The target is the Asp23/Gls24 family envelope stress response protein of Sulfobacillus harzensis.

Target sequence: MEKRTEWGQTIIHDEVLAALASRAALSVPGVVQMSQHGLADNLNSLVRHDILARGVRVDESGDGHYDVDLFLMVQYGVKIAQVGRQVADRVNQALKEAVGSYPDHIGIHVEGVRTIEN

Starting minibinder: QTYIFSFLAEVRPEEAERILERLREEPLEAFGLRRGRRPRRGARLRASAEILRALPAGRVETRFYFELTLD

Computed backbone of the complex, before any changes:
Amino acid sequence: MEKRTEWGQTIIHDEVLAALASRAALSVPGVVQMSQHGLADNLNSLVRHDILARGVRVDESGDGHYDVDLFLMVQYGVKIAQVGRQVADRVNQALKEAVGSYPDHIGIHVEGVRTIEN
Amino acid sequence: QTYIFSFLAEVRPEEAERILERLREEPLEAFGLRRGRRPRRGARLRASAEILRALPAGRVETRFYFELTLD
């Protein structure tokens, strides 16, 4: 992803975007960890392995447009829509700050639930 | 911008119906877009459920989807 600044043009690699997105998602109360299962089912051959490990898919369509999908596990008993909105908000903020634009589509996919220590 | 939310659950079919009905209200509330006499803010909400496979004891693995599009 290329970003224009007052100092010229900076290239922001998808792995950095994935790291920013996963970090933002993990900051949301109720998100336990990133998940890799749903991501594997939807991959094409061009996705880097470290993006897979973060549970984030970034799909650039050009001209500053892109989609992002996050695959995550949440704590048992959370309200998924509320957690999903908080994740989307924080990820949107992190990505907008980094690349100057919001994703066209943001997908929040809860792959399962975890109990935090019985 | 289009928001897509999905999650998996292993539930009985009647539980899946109750969850789907809750999705029609919870996403709107979470985004501050309540239905009623108020004009919507150019938002469209769709919710659905897909049974992926049958499980023992009359349960089904179901993926719930909701899609929110803001103009």

All structures here are computed, and each outcome reflects a prediction about the interface, not a measured affinity.

## Mutant 1: positions 1 and 19

Q1M/I19E is predicted to boost binding. In the binder's first strand, Gln1 hydrogen-bonds to target Asn92 and the backbone of Pro103; Met1 instead packs against Asn92 and Ile106. Binder Ile4 also gains contact with target Gly107. Helix position 19 makes no steady target contact as either residue. Nonpolar packing may explain the gain, but neither mutation is isolated. This mutant becomes the parent.

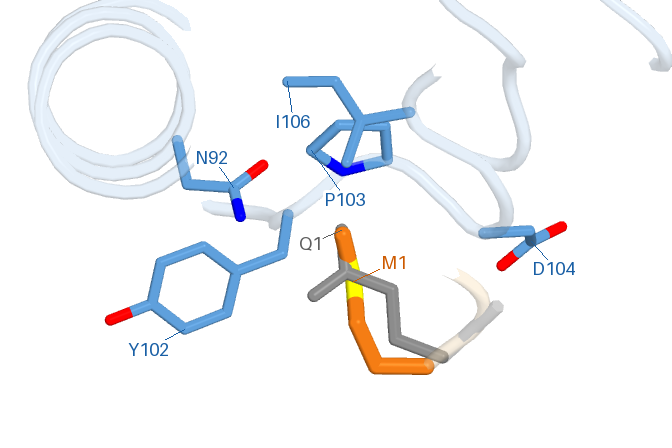
Q1M beside target Asn92, Pro103 and Ile106, with the old side chain gray, the new one orange and target residues blue. In every panel, a dashed line is a polar contact in that particular model; the text follows the consensus of the predictions, so the two can differ.

## Mutant 2: position 26

E26R is strongly disfavored by the calculation. Glu26, in the binder's first helix, only grazes target Ala81, yet with arginine no reliable complex emerges. So slight a contact cannot explain this, though a positive charge may be unwelcome near target Lys79. The parent stays.

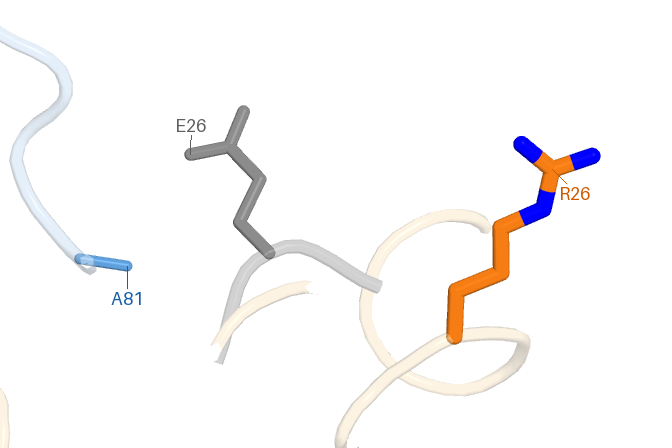
E26R laid onto the parent's pose, near target Ala81.

## Mutant 3: positions 6, 30 and 31

With S6Q/A30W/F31S, predicted binding is sharply reduced, and the pose becomes uncertain. In the parent, Ser6 pairs its backbone with target Ile108 and Val110 and hydrogen-bonds to His109. Binder Ala30 and Phe31 lie against the target helix bearing Ala81, Gln82 and Arg85. Tryptophan could crowd that helix while serine gives up aromatic packing on Arg85. All three mutations are dropped.

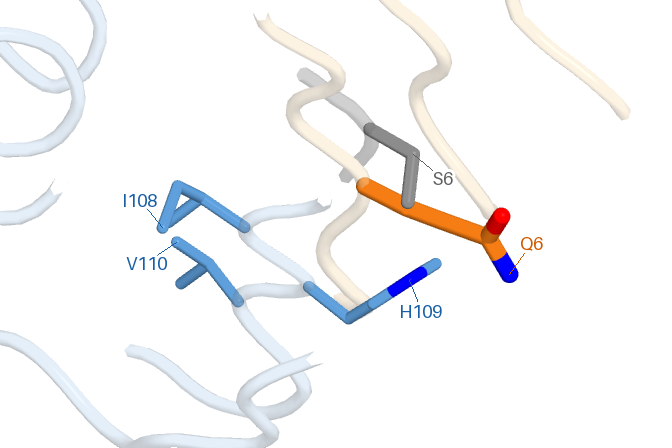
S6Q with target Ile108, His109 and Val110.

## Mutant 4: position 27

Predicted affinity is higher for P27L. Binder Pro27 hardly reaches target Ala81, whereas leucine packs against it, probably covering its methyl group better; removing proline may also steady the binder helix. Binder Phe7 now reaches Ala81 as Ala30 leaves it, Glu26 meets target Lys79, and Ser6 trades its hydrogen bond to His109 for packing. Leu27 joins the parent.

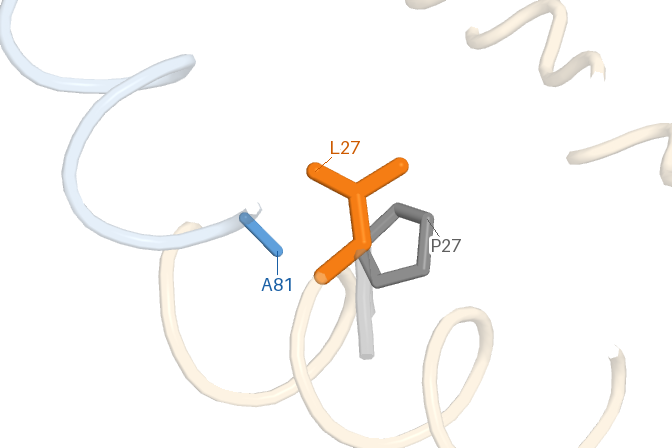
P27L next to target Ala81.

## Mutant 5: position 6

S6T leaves predicted binding essentially unchanged. Threonine keeps the backbone bonds to target Ile108 and Val110, and hydrogen-bonds to His109 where serine packed against it. The two small hydroxyl side chains seem interchangeable here, and the parent keeps serine.

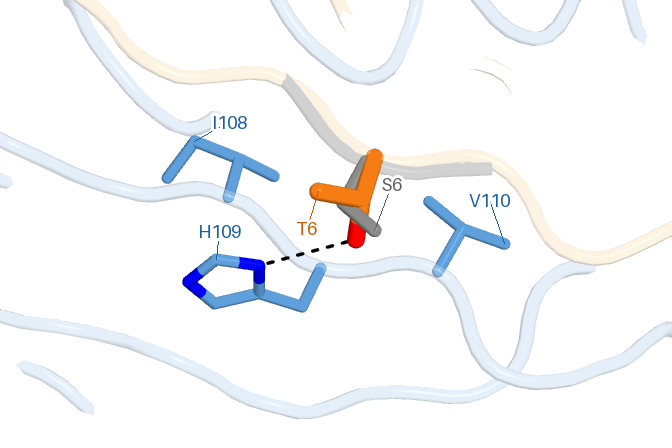
S6T alongside target Ile108, His109 and Val110.

## Mutant 6: positions 3 and 26

Y3V/E26D is predicted to diminish binding. Binder Tyr3 spans target Ala88 and Ile106, but valine reaches only Ile106. The shorter Asp26 loses target Lys79 and merely brushes Ala81. Binder Met1, Phe7 and Ala30 also shed contacts, although Ala30 regains Ala81. Either shortened side chain could be responsible, and neither is carried forward.

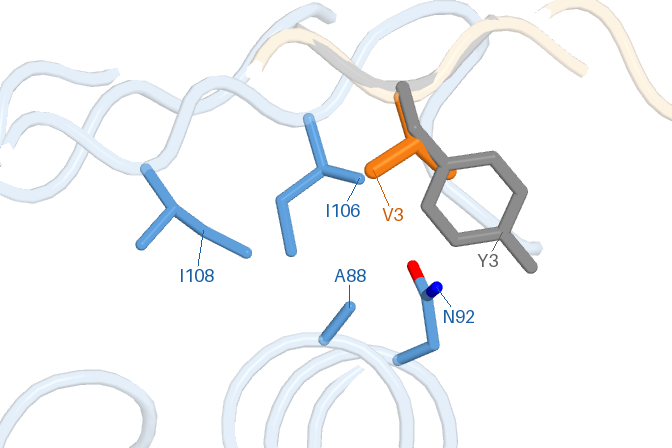
Y3V among target Ala88, Asn92, Ile106 and Ile108.

## Mutant 7: position 2

T2I makes no appreciable difference to predicted affinity. Both residues pair through the backbone with target Asp104 and Ile106 and rest against His105. Their shared β-branched shape suits a strand, and the hydroxyl appears dispensable. Thr2 remains.

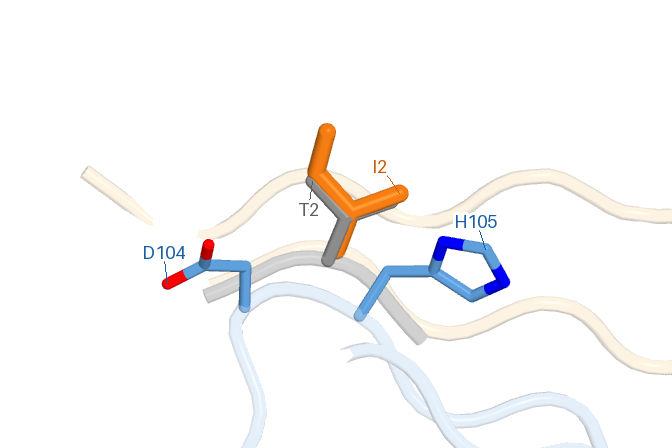
T2I beside target Asp104 and His105.

## Mutant 8: position 5

Predicted affinity is far lower for F5K, which yields no dependable pose. Binder Phe5 packs on target Gly84, Arg85 and Ile108, bridging helix and strand. Glycine leaves room for a flat ring; lysine would probably fill that space poorly and bring positive charge close to Arg85. The parent is retained.

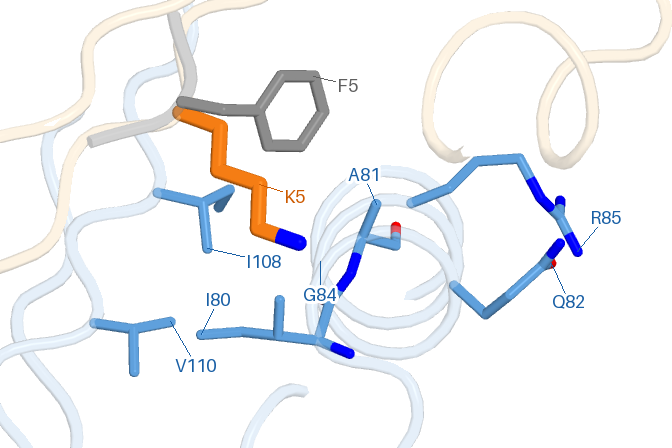
F5K laid onto the parent's pose, near target Gly84, Arg85 and Ile108.

## Mutant 9: positions 5, 8 and 31

The calculation strongly disfavors F5Y/L8F/F31N. Binder Tyr5 keeps the partners of Phe5, Phe8 adds contacts with target Leu39 and Ala40, and Asn31 hydrogen-bonds to Arg85. Binder Ser6 regains its bond to His109, while Ala30 stops packing on Arg85. These contacts do not explain so large a drop, though burying polar groups in place of phenylalanine may be costly. The mutant is set aside.

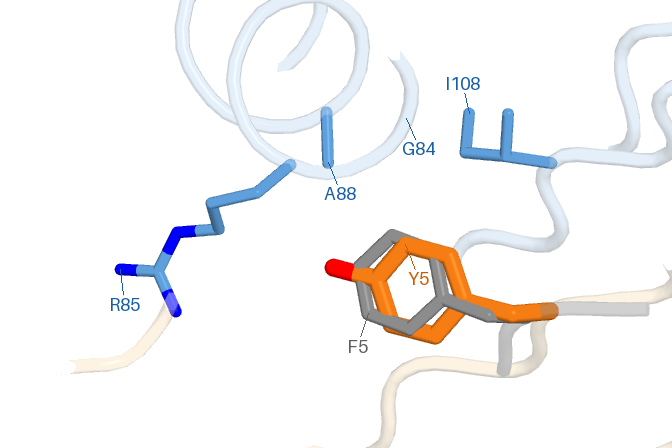
F5Y with target Gly84, Arg85, Ala88 and Ile108.

## Mutant 10: positions 3, 6 and 7

Y3V/S6L/F7A greatly reduces predicted binding, leaving no trustworthy pose. The parent's Phe7 covers target Ile80, Ala81 and Val110, a nonpolar patch that alanine could scarcely fill. Shrinking Tyr3 would remove further packing, and Leu6 offers target His109 no hydroxyl. The individual costs cannot be separated, and the parent stands.

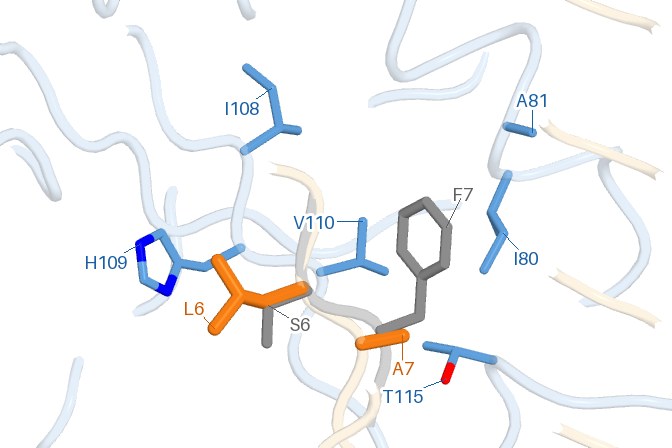
S6L and F7A near target Ile80, Ala81, His109 and Val110.

## Mutant 11: positions 5, 27 and 31

F5M/L27F/F31Y has lower predicted affinity. Binder Met5 contacts target Ile80 and Ala81, abandoning Gly84, Arg85 and Ile108. Phe27, despite its size, only skims Ala81, which Phe7 also loses, while Tyr31 still packs on Arg85. Shape may therefore matter beyond hydrophobicity alone. None of these mutations is kept.

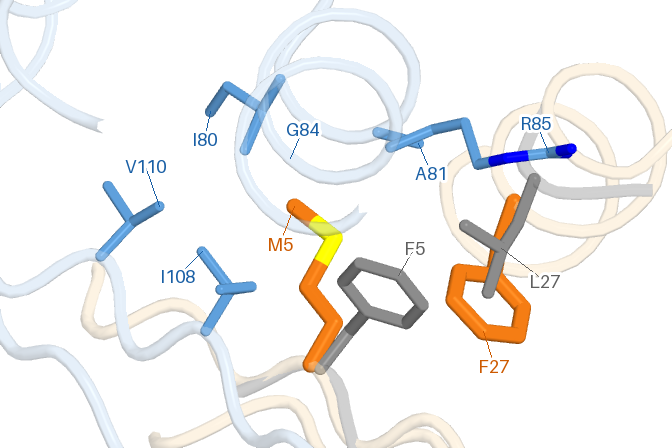
F5M and L27F with target Ile80, Ala81, Gly84, Arg85 and Ile108.

## Mutant 12: positions 6, 26 and 35

Predicted binding is improved by S6T/E26D/R35E. Binder Thr6 both hydrogen-bonds to and packs against target His109. Asp26 loses target Lys79, Phe7 loses Ala81, and loop position 35 has no steady target contact before or after. Since S6T alone is neutral, the contacts offer little explanation; the more negative charge or the combination may help. The tolerance of Asp26 here points toward Y3V as the liability in mutant 6. This mutant is the new parent.

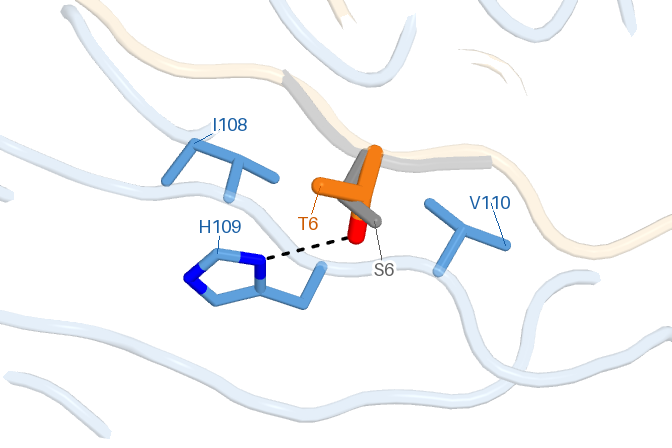
S6T against target Ile108, His109 and Val110.

## Mutant 13: position 2

On this parent, predicted binding is again about the same with T2I. The backbone bonds to target Asp104 and Ile106 persist, as does packing on His105, suggesting that strand pairing is this position's main contribution. Threonine is kept.

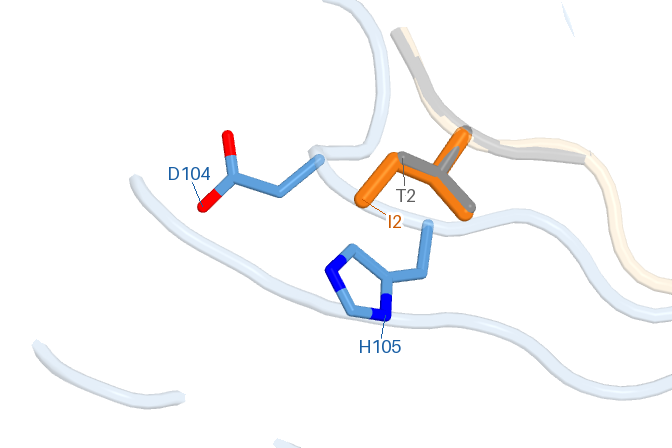
T2I next to target Asp104 and His105.

## Mutant 14: position 62

The calculation is indifferent to T62V. Neither residue makes steady target contact from the binder's third strand, and exchanging a hydroxyl for a methyl preserves the shape. The parent is unchanged.

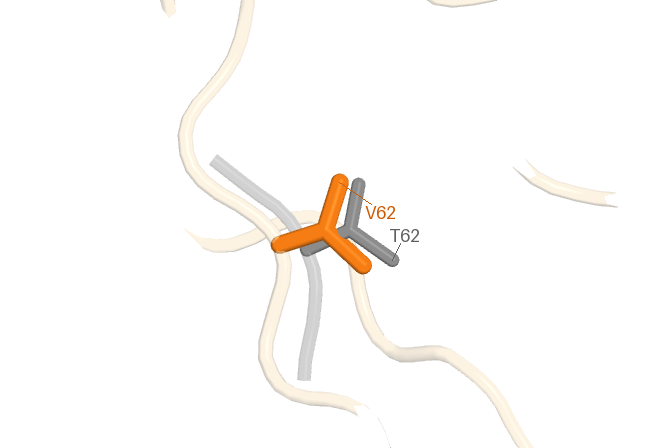
T62V, with no target residue close enough to be drawn.

## Mutant 15: positions 5 and 31

F5A/F31L is predicted to diminish binding severely, and the binder finds no convincing placement. Both parental rings pack on target Arg85, with Phe5 also covering Gly84 and Ile108. Alanine probably leaves a gap, and leucine lacks a flat face to lay against arginine. Both phenylalanines stay.

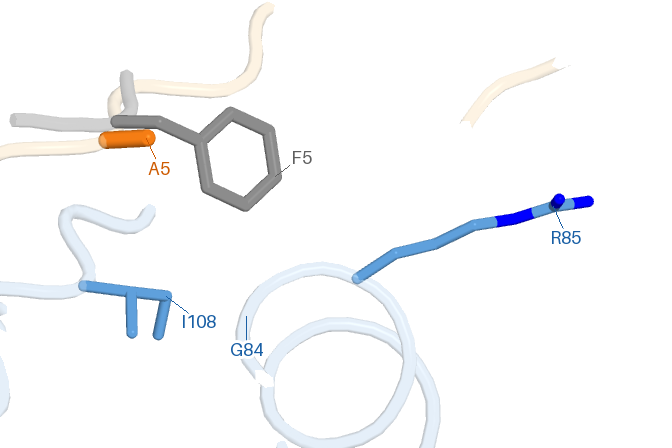
F5A near target Gly84, Arg85 and Ile108.

## Mutant 16: positions 5, 23 and 31

For F5H/L23F/F31Q, predicted affinity is much lower. Binder His5 keeps target Gly84 and Ile108 but loses Arg85, which Gln31 still contacts. Where Leu23 scarcely meets target Ile80, Phe23 packs on Ile80 and Ala81. That added contact may be outweighed by the greater polarity at positions 5 and 31. The parent is kept.

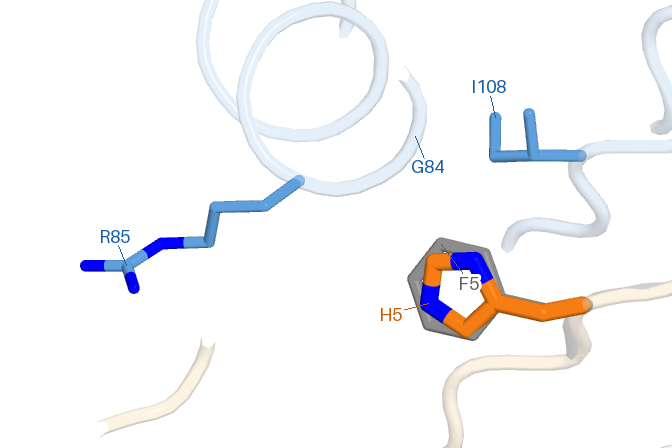
F5H with target Gly84, Arg85 and Ile108.

## The resulting design

Mutant 12 is the best overall, carrying Q1M/S6T/I19E/E26D/P27L/R35E. Its interface is modelled with confidence, and its predicted binding is far better than the starting design's.

Final sequence: MTYIFTFLAEVRPEEAERELERLREDLLEAFGLREGRRPRRGARLRASAEILRALPAGRVETRFYFELTLD

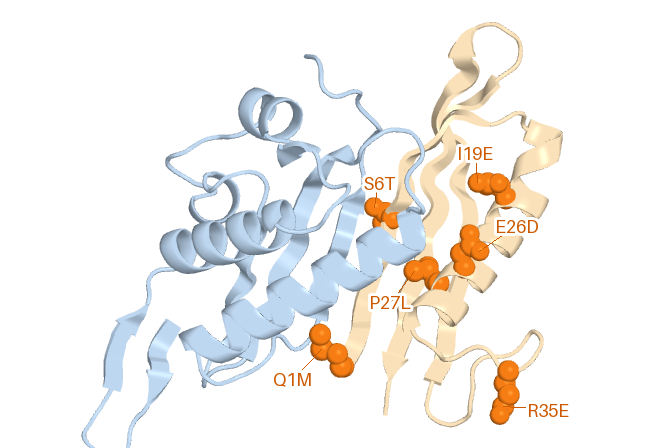
The final complex, with the target pale blue, the binder pale orange and side chains that differ from the start as orange spheres.

The predictions favor a binder strand whose positions 2, 4, 6 and 8 pair with the target backbone from Asp104 to Val110. Position 2 accepts threonine or isoleucine, and position 6 serine or threonine. The intervening side chains supply nonpolar packing: Met1 on target Pro103 and Ile106, Tyr3 on Ala88 and Ile106, Phe5 on Gly84, Arg85 and Ile108, and Phe7 on Ile80 and Val110.

From the binder helix, the calculations favor leucine at 27 against target Ala81, with small Ala30 and aromatic Phe31 against Arg85. Either acidic residue serves at 26. The favored mutants also bring in glutamates at 19 and 35, though their own contributions are unresolved.

The clearest things to avoid are lysine at 5 and arginine at 26. Every mutant that replaces Tyr3, Phe5, Phe7 or Phe31 is disfavored, even when new contacts appear, although only Phe5 is changed on its own.